The starting design is a 77-residue helical minibinder, modelled against the RelE/StbE replicon stabilization toxin. The structures and binding effects described here are all computational predictions, with no experimental measurement behind them.

Target sequence: MKRVSVRLTPEAEKIYESLISKASHSKQEETILNAFHQKIELIKNDVHYGNPVAKRLIPSEYKTKYEVKNLFRVELPGFWRMLYTLTTGNPDIDTLVIVIDIIDHKKYDKVFGYKR

Starting binder: MSKEEFIAEVEEAIKKLEEVKTDEARIAAVAELKKKAEEVGLDTPLGKVILKAAEILETVKDPYLAIQYAKAILKDV

In silico complex, binder last:
Amino acid sequence: MKRVSVRLTPEAEKIYESLISKASHSKQEETILNAFHQKIELIKNDVHYGNPVAKRLIPSEYKTKYEVKNLFRVELPGFWRMLYTLTTGNPDIDTLVIVIDIIDHKKYDKVFGYKR
Amino acid sequence: MSKEEFIAEVEEAIKKLEEVKTDEARIAAVAELKKKAEEVGLDTPLGKVILKAAEILETVKDPYLAIQYAKAILKDV
């Protein structure tokens, strides 16, 4: 039986915690957080749900820090995006989904280097 | 109960949730946690945290994310 497990990087975990903290008093962050959870369920049902990012466009930061060999992008409300990679997990798990980052529009532009 | 003992009990309850690995186990854990929260008392801090964890685990289907969410809520309390 094929299994899919989800994990967050330390950076993604900090952002997830921030969204949770804000969701108690912000409808926008609550909406983003709920959408994130819904998208995670979609990815668990089909790990190729996200839009693949071409290898040449994968930020070097992700490659250096997390040894990312593939990257997928999912749009969230409010111009937020989540970025995940696929790898193998422990012996009982065929696929591990690692959420690399959960970022807004401004951070996305910075991380992906919109230099001409 | 001292604040330290309360925190230790909350951490142990969260630790038990980390052992949840299947949808069947998750559903059973939700029901058991709800019953446990009622037994401890919904007006107690521990009962409130247990009930909240059960509600999060019921709503957030991925057990890893549900645990991270519950831990984040605890930090705000």

The binder meets the target mainly through helix 4 and the preceding loop. Binder L65 nestles among target L8, Y16, F36 and I40, while binder Y69, A72 and I73 gather around target I20. Binder D62 and Y64 lie beside a target strand, at V6 to L8. Each trial is compared with the baseline, the best design so far.

Trial 1. Binder Y69, in helix 4, rests against target I20, L33 and H37. What does Y69T do?

Prediction: The modelled interface deteriorates, and the starting design remains the baseline. The variant cannot be placed reliably on the target. Threonine is probably too short to cover the surface that the tyrosine ring reaches.

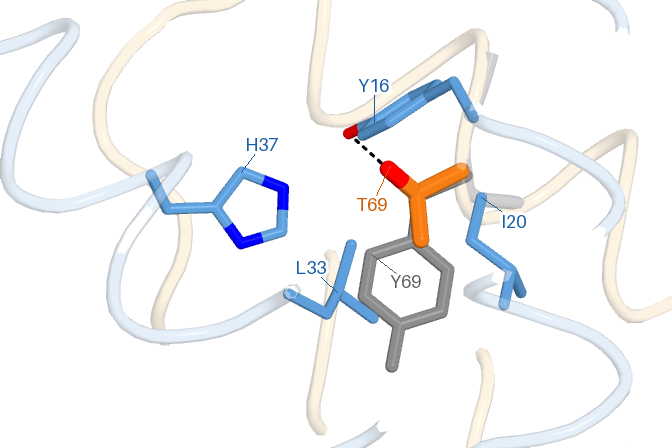
Binder Y69T beside target Y16, I20, L33 and H37, with the old side chain gray, the new one orange and target residues blue. Each close-up shows one of several predicted models, with close polar atoms joined by dashes; the text follows the consensus of the predictions, so the two can differ.

Trial 2. Binder A28, in helix 2, has no steady target contact; V60, in helix 3, touches target H37; and Y64, in helix 4, lies against target R7 and L8. How do A28K, V60T and Y64V fare together?

Prediction: The combination is favored by the calculation and becomes the baseline. Binder T60 touches target H37 and I40, V64 only grazes target V6, and K28 finds no steady partner. Binder I56 and T59 now meet target H37, and binder K52 hydrogen-bonds to target N34, while binder Y69 leaves target L33 and H37. Closer engagement of helix 3 may explain the gain, but no single substitution can take the credit.

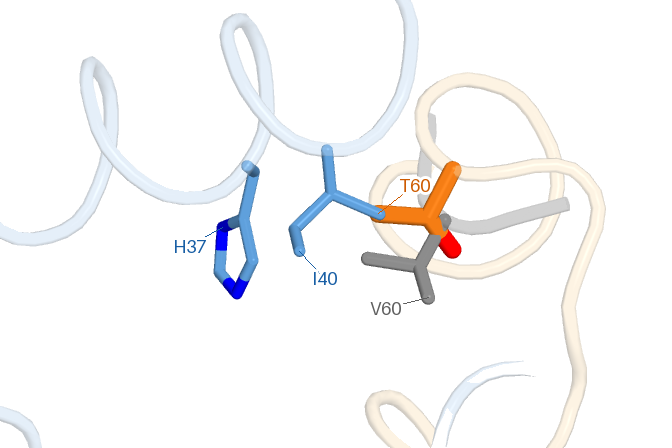
V60T near target H37 and I40, with the old binder laid onto the new pose.

Trial 3. Binder K52, in helix 3, hydrogen-bonds to target N34. What follows from K52Q?

Prediction: Predicted affinity decreases sharply, so K52 stays. No dependable binding arrangement emerges. Glutamine can also form hydrogen bonds, which suggests that lysine's reach or positive charge matters here.

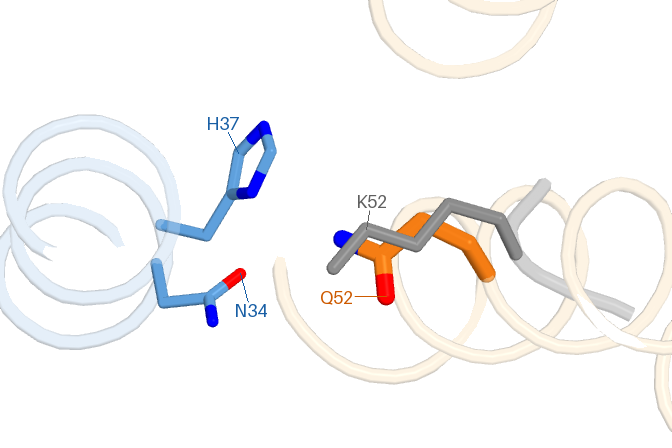
K52Q with target N34 and H37.

Trial 4. Binder A72, in helix 4, sits against target E17 and I20. How does A72E compare?

Prediction: This substitution is expected to hurt badly and is dropped. The binder's placement becomes uncertain. A likely reason is that glutamate brings a negative charge close to target E17 and a larger, polar group against nonpolar I20.

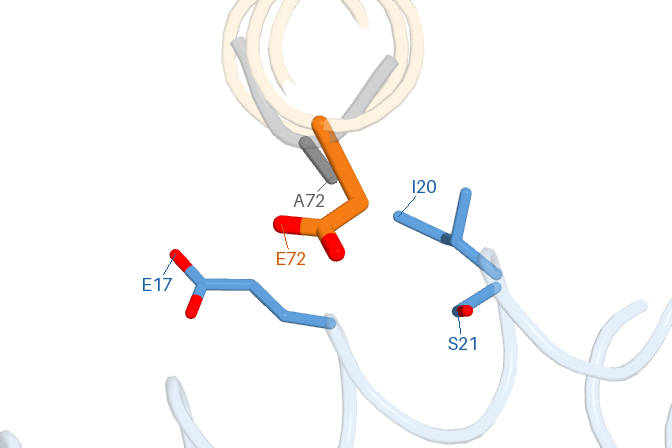
A72E with target E17, I20 and S21.

Trial 5. Binder D62, in the loop before helix 4, touches target V6 and K44, hydrogen-bonding to the V6 backbone and forming a salt bridge with K44. What happens with D62M?

Prediction: The calculation strongly disfavors it, and the baseline holds. No convincing complex is found. Methionine has no carboxylate, so it presumably gives up both the charge pairing and the hydrogen bond to the strand.

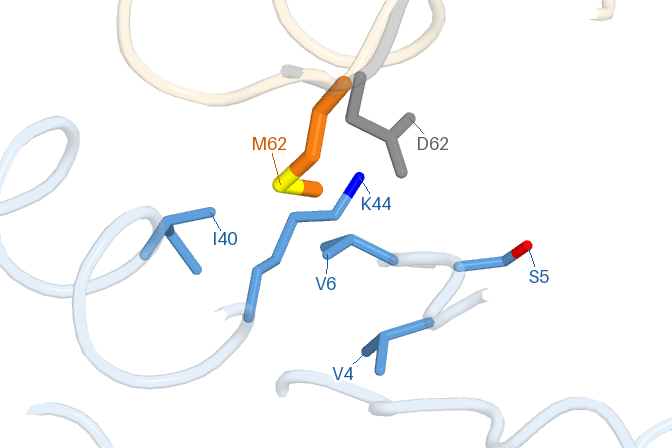
D62M laid onto the earlier design's pose, with target V4, S5, V6, I40 and K44.

Trial 6. Binder T22, in a loop, only brushes target R3. What is the effect of T22S?

Prediction: There is a large decrease in predicted affinity, and T22 is retained. Serine, which lacks threonine's methyl group, makes no steady target contact. Losing so faint a contact does not explain an effect this large.

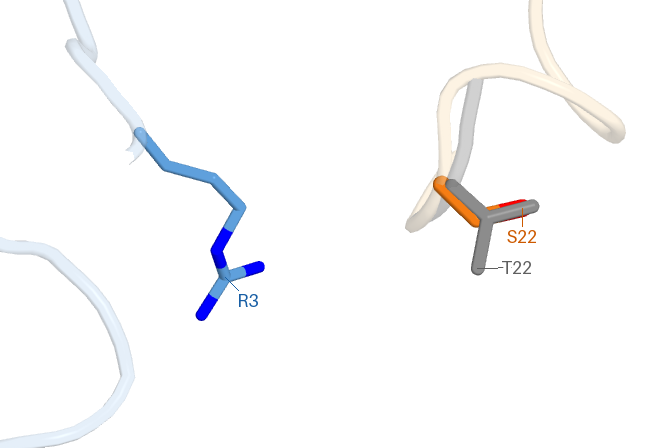
T22S with target R3.

Trial 7. Binder D62 still links its loop to the target's V6 backbone and K44 side chain. How does D62T fare?

Prediction: The modelled interface deteriorates greatly, so aspartate remains. The variant has no reliable placement. Threonine offers a hydroxyl for hydrogen bonding, but this neutral, branched side chain probably cannot replace an acid next to target K44.

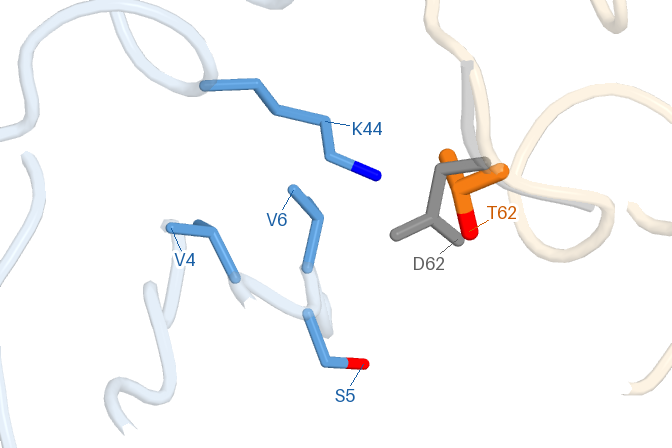
D62T with target V4, S5, V6 and K44.

Trial 8. Binder V64, in helix 4, makes only glancing contact with target V6. What comes of V64Y, which restores the starting residue?

Prediction: Predicted affinity increases greatly, and this variant becomes the baseline. Binder Y64 lies against target R7 and L8 and hydrogen-bonds to the L8 backbone, although binder Q68 loses contact with target E13. Tyrosine appears to reach a part of the strand that valine cannot. This suggests that the combination in trial 2 was favored despite Y64V.

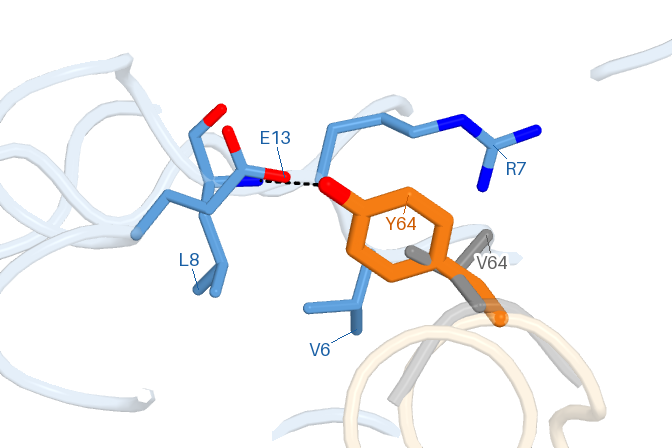
V64Y with target V6, R7, L8 and E13.

Trial 9. Binder I67 belongs to helix 4 but has no consistent contact with the target. What does I67V do?

Prediction: Predicted affinity is essentially unchanged, and the baseline keeps I67. Valine makes no steady contact either, so the missing carbon probably matters little to the interface.

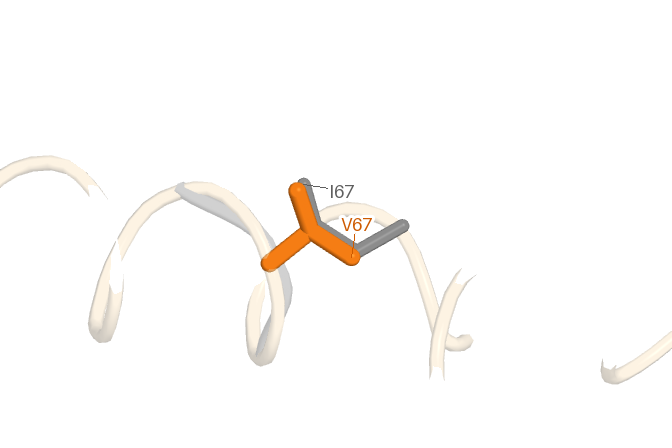
I67V, with no target residue close enough to be drawn.

Trial 10. In this baseline, binder D62 retains its hydrogen bond to the target V6 backbone and its salt bridge with target K44. What is the outcome of D62Q?

Prediction: Glutamine is heavily disfavored by the calculation and is set aside. It still hydrogen-bonds to the V6 backbone and touches V6 and K44, but forms no salt bridge. Nearby, binder K61 loses its salt bridge with target E41 and its backbone hydrogen bond to K44. Binder Y64 loses its hydrogen bond to target L8 while gaining contact with target E13. Because the bond to V6 survives, the missing negative charge is the likeliest cause.

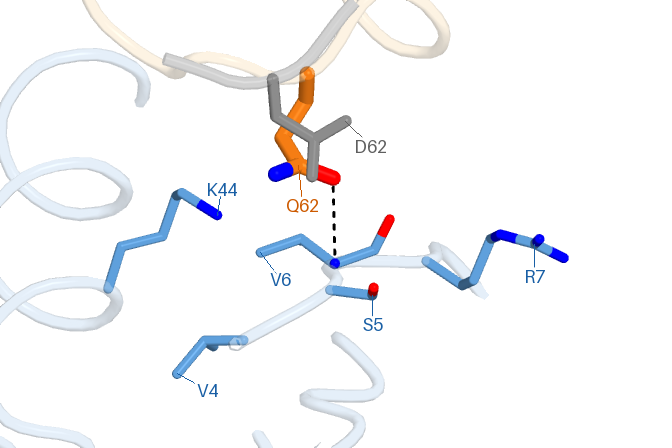
D62Q with target V4, S5, V6, R7 and K44.

Trial 11. Binder Q68, in helix 4, leans on target Y16. How does Q68R compare?

Prediction: The calculation has no clear preference, so Q68 stays. Arginine keeps the Y16 contact and adds a salt bridge with target E13. That pairing may only repay the cost of taking charged groups partly out of water and restraining a flexible side chain.

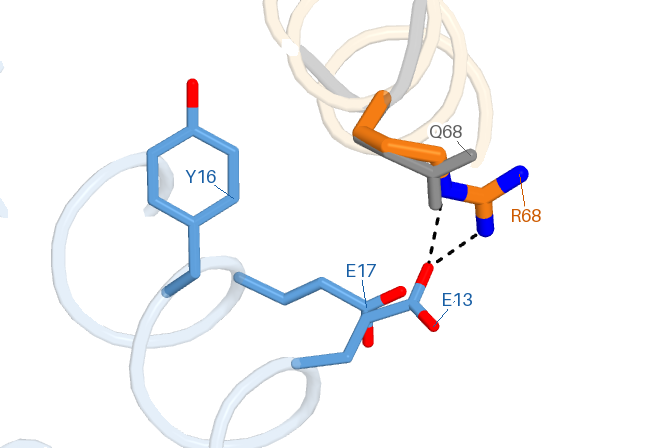
Q68R with target E13, Y16 and E17.

Trial 12. Binder I73, in helix 4, touches target I20. What happens with I73R?

Prediction: It is expected neither to help nor to hurt, and the baseline stands. Arginine still touches I20, plausibly through the nonpolar stretch of its side chain. Binder K75 stops packing against target E17, and binder D76 loses its hydrogen bond to target S21, at no evident net cost.

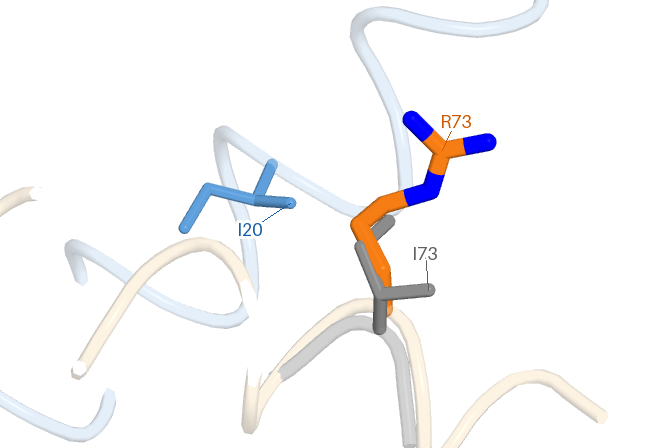
I73R with target I20.

Trial 13. Binder K52 reaches from helix 3 to hydrogen-bond with target N34. What is the effect of K52Y?

Prediction: Predicted affinity decreases, and lysine is kept. Tyrosine also hydrogen-bonds to N34 and even adds contact with target L33 and H37, so the contacts alone do not explain the loss. Together with K52Q, this hints that lysine's charge or its long, flexible shape is useful.

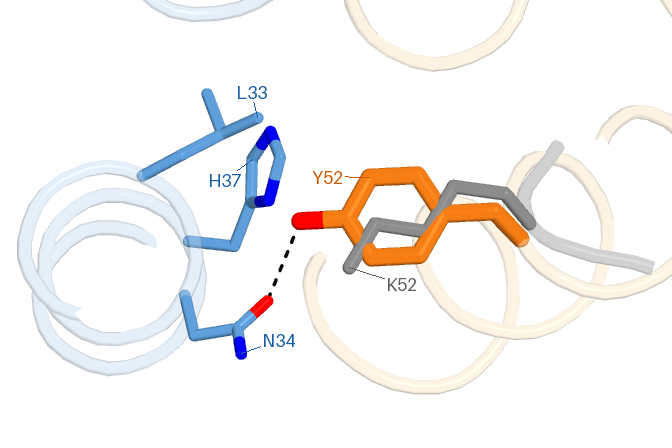
K52Y with target L33, N34 and H37.

Trial 14. Binder K21 lies in a loop, without a steady partner on the target. What follows from K21R?

Prediction: The modelled interface is about as good as before, and K21 remains. Arginine likewise makes no lasting contact. Keeping the same charge away from the interface probably changes little.

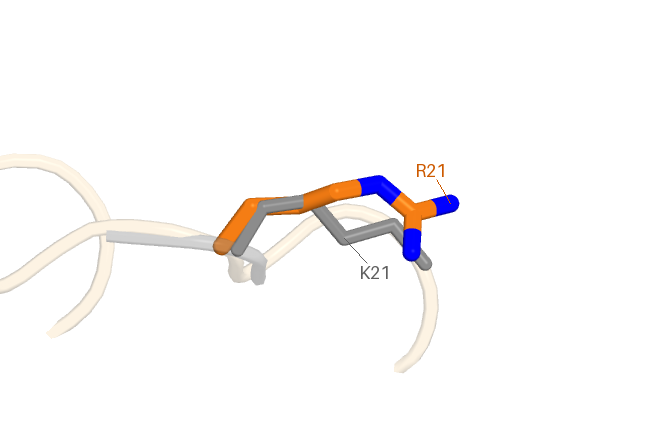
K21R, with no target residue near enough to show.

Trial 15. Binder Y64, in helix 4, rests on target R7 and L8 and hydrogen-bonds to the L8 backbone. How does Y64R fare?

Prediction: Arginine is expected to hurt severely and is not carried forward. The variant yields no trustworthy pose. The substitution removes the aromatic ring and would put a positive charge beside target R7; either could account for the loss.

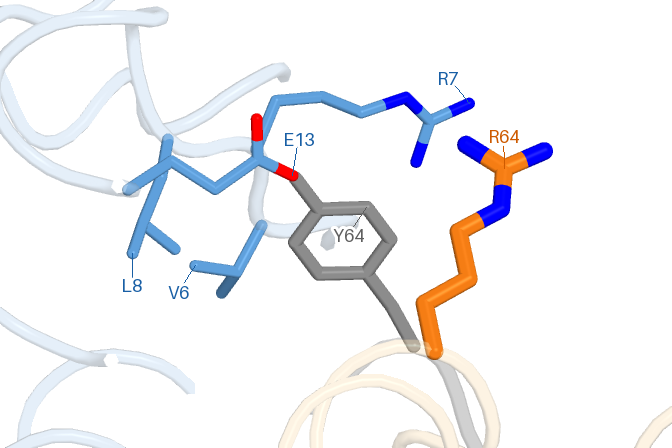
Y64R with target V6, R7, L8 and E13.

Trial 16. Binder loop residue D62 bonds to target V6 and K44. In helix 4, Y64 meets target R7 and L8, and A72 meets target E17 and I20. What do D62P, Y64F and A72P do together?

Prediction: The modelled interface deteriorates steeply, leaving the baseline in place. The binder can no longer be positioned with confidence. D62P removes the acid, Y64F removes a hydroxyl, and A72P puts proline, which lacks a backbone amide hydrogen, inside a helix. Each could contribute, but their effects cannot be separated.

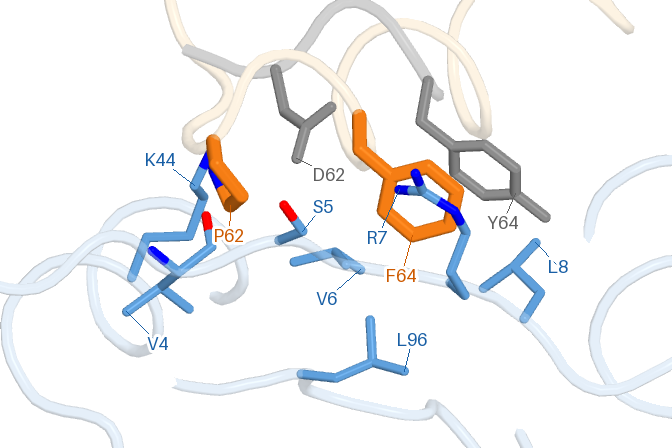
Y64F and D62P laid onto the earlier design's pose, with target V4 through L8, K44 and L96.

Trial 17. Binder D76, near the end of helix 4, touches and hydrogen-bonds to target S21. What does D76N do?

Prediction: Predicted affinity holds roughly level, and D76 is retained. Asparagine only skims S21, without the hydrogen bond. As in trial 12, this bond seems dispensable, perhaps because water readily replaces it at the edge of the interface.

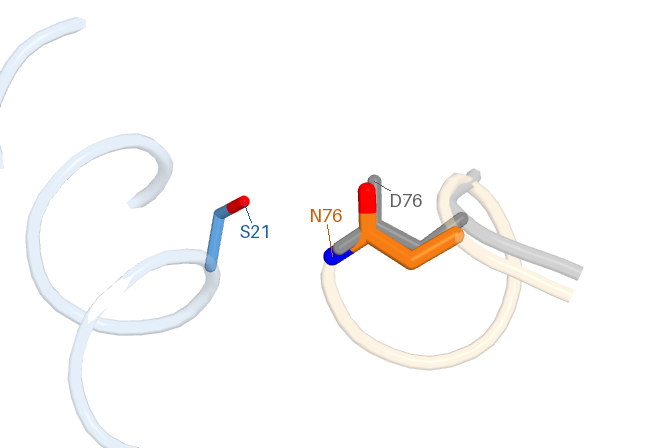
D76N with target S21.

Trial 18. Along helix 4, binder L65 contacts target L8, Y16, F36 and I40, with a backbone hydrogen bond to Y16. Binder A72 touches target E17 and I20, and binder K75 forms a salt bridge with E17. What comes of combining L65D, A72I and K75D?

Prediction: The set is strongly disfavored by the calculation, and none of it is kept. No reliable complex results. L65D would push a charge into a hydrophobic patch, A72I may crowd a close fit, and K75D would set an acid against target E17. The trial does not show which matters most.

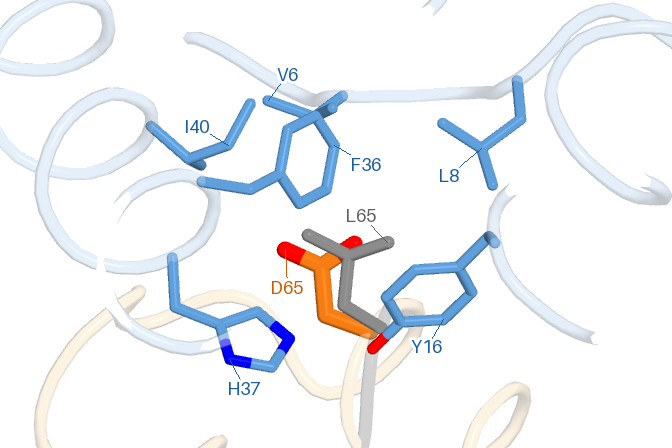
L65D laid onto the earlier design's pose, with target V6, L8, Y16, F36, H37 and I40.

Trial 19. Binder D62 ties the loop to the target through the V6 backbone hydrogen bond and the K44 salt bridge. How does D62E compare?

Prediction: The modelled interface improves, and D62E enters the baseline. Glutamate preserves both interactions, packs against target S5, V6 and K44, and adds a salt bridge with target R7. Binder K75 loses its packing against target E17 but keeps that salt bridge. The extra methylene probably lets the acid reach both basic residues. Since methionine, threonine and similarly shaped glutamine are all disfavored, charge appears to come first here, with length a refinement.

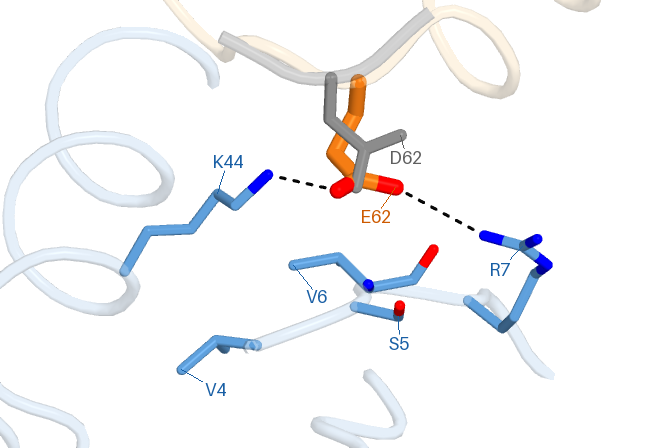
D62E with target V4, S5, V6, R7 and K44.

The best design overall is the variant from trial 19. It differs from the start by A28K, V60T and D62E, its predicted affinity is far higher, and its interface is modelled with confidence.

Final binder: MSKEEFIAEVEEAIKKLEEVKTDEARIKAVAELKKKAEEVGLDTPLGKVILKAAEILETTKEPYLAIQYAKAILKDV

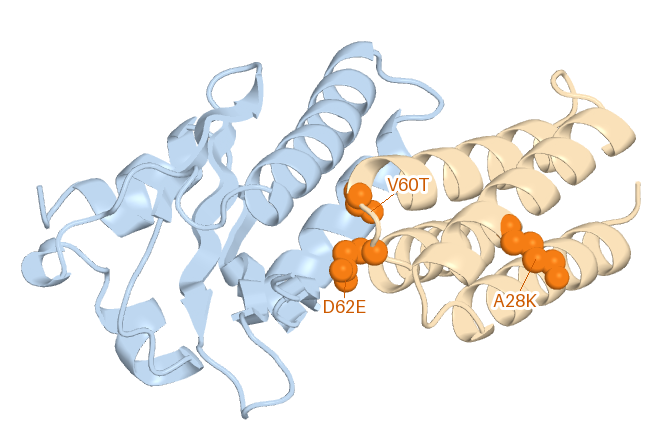
The whole final complex, with the target pale blue, the binder pale orange and the side chains that differ from the start as orange spheres.

Along the target strand, the predictions favor an acid at binder position 62, preferably glutamate, to engage the V6 backbone, R7 and nearby K44. They also favor tyrosine at binder position 64, lying against target R7 and L8 and bonding to the L8 backbone. On the target's helical surface, the favored design places binder L65 in the hydrophobic patch around target Y16 and I40, with large Y69 and small A72 of the binder against target I20. The case for L65 rests mainly on its contacts, since it is never changed alone.

In binder helix 3, lysine is preferred at position 52, facing target N34. Binder I56, T59 and T60 cover target H37, although the benefit of T60 is not isolated. Binder T22 is preferred to serine for reasons the contacts leave unclear. Binder positions 21, 67, 68, 73 and 76 tolerate the substitutions tried, without gaining from them.

The predictions argue against a neutral residue at binder position 62, valine or arginine at 64, glutamine or tyrosine at 52, threonine at 69 and glutamate at 72. Acids at binder positions 65 and 75 and proline within helix 4 also look unfavorable, though that inference rests on chemistry and on combined substitutions.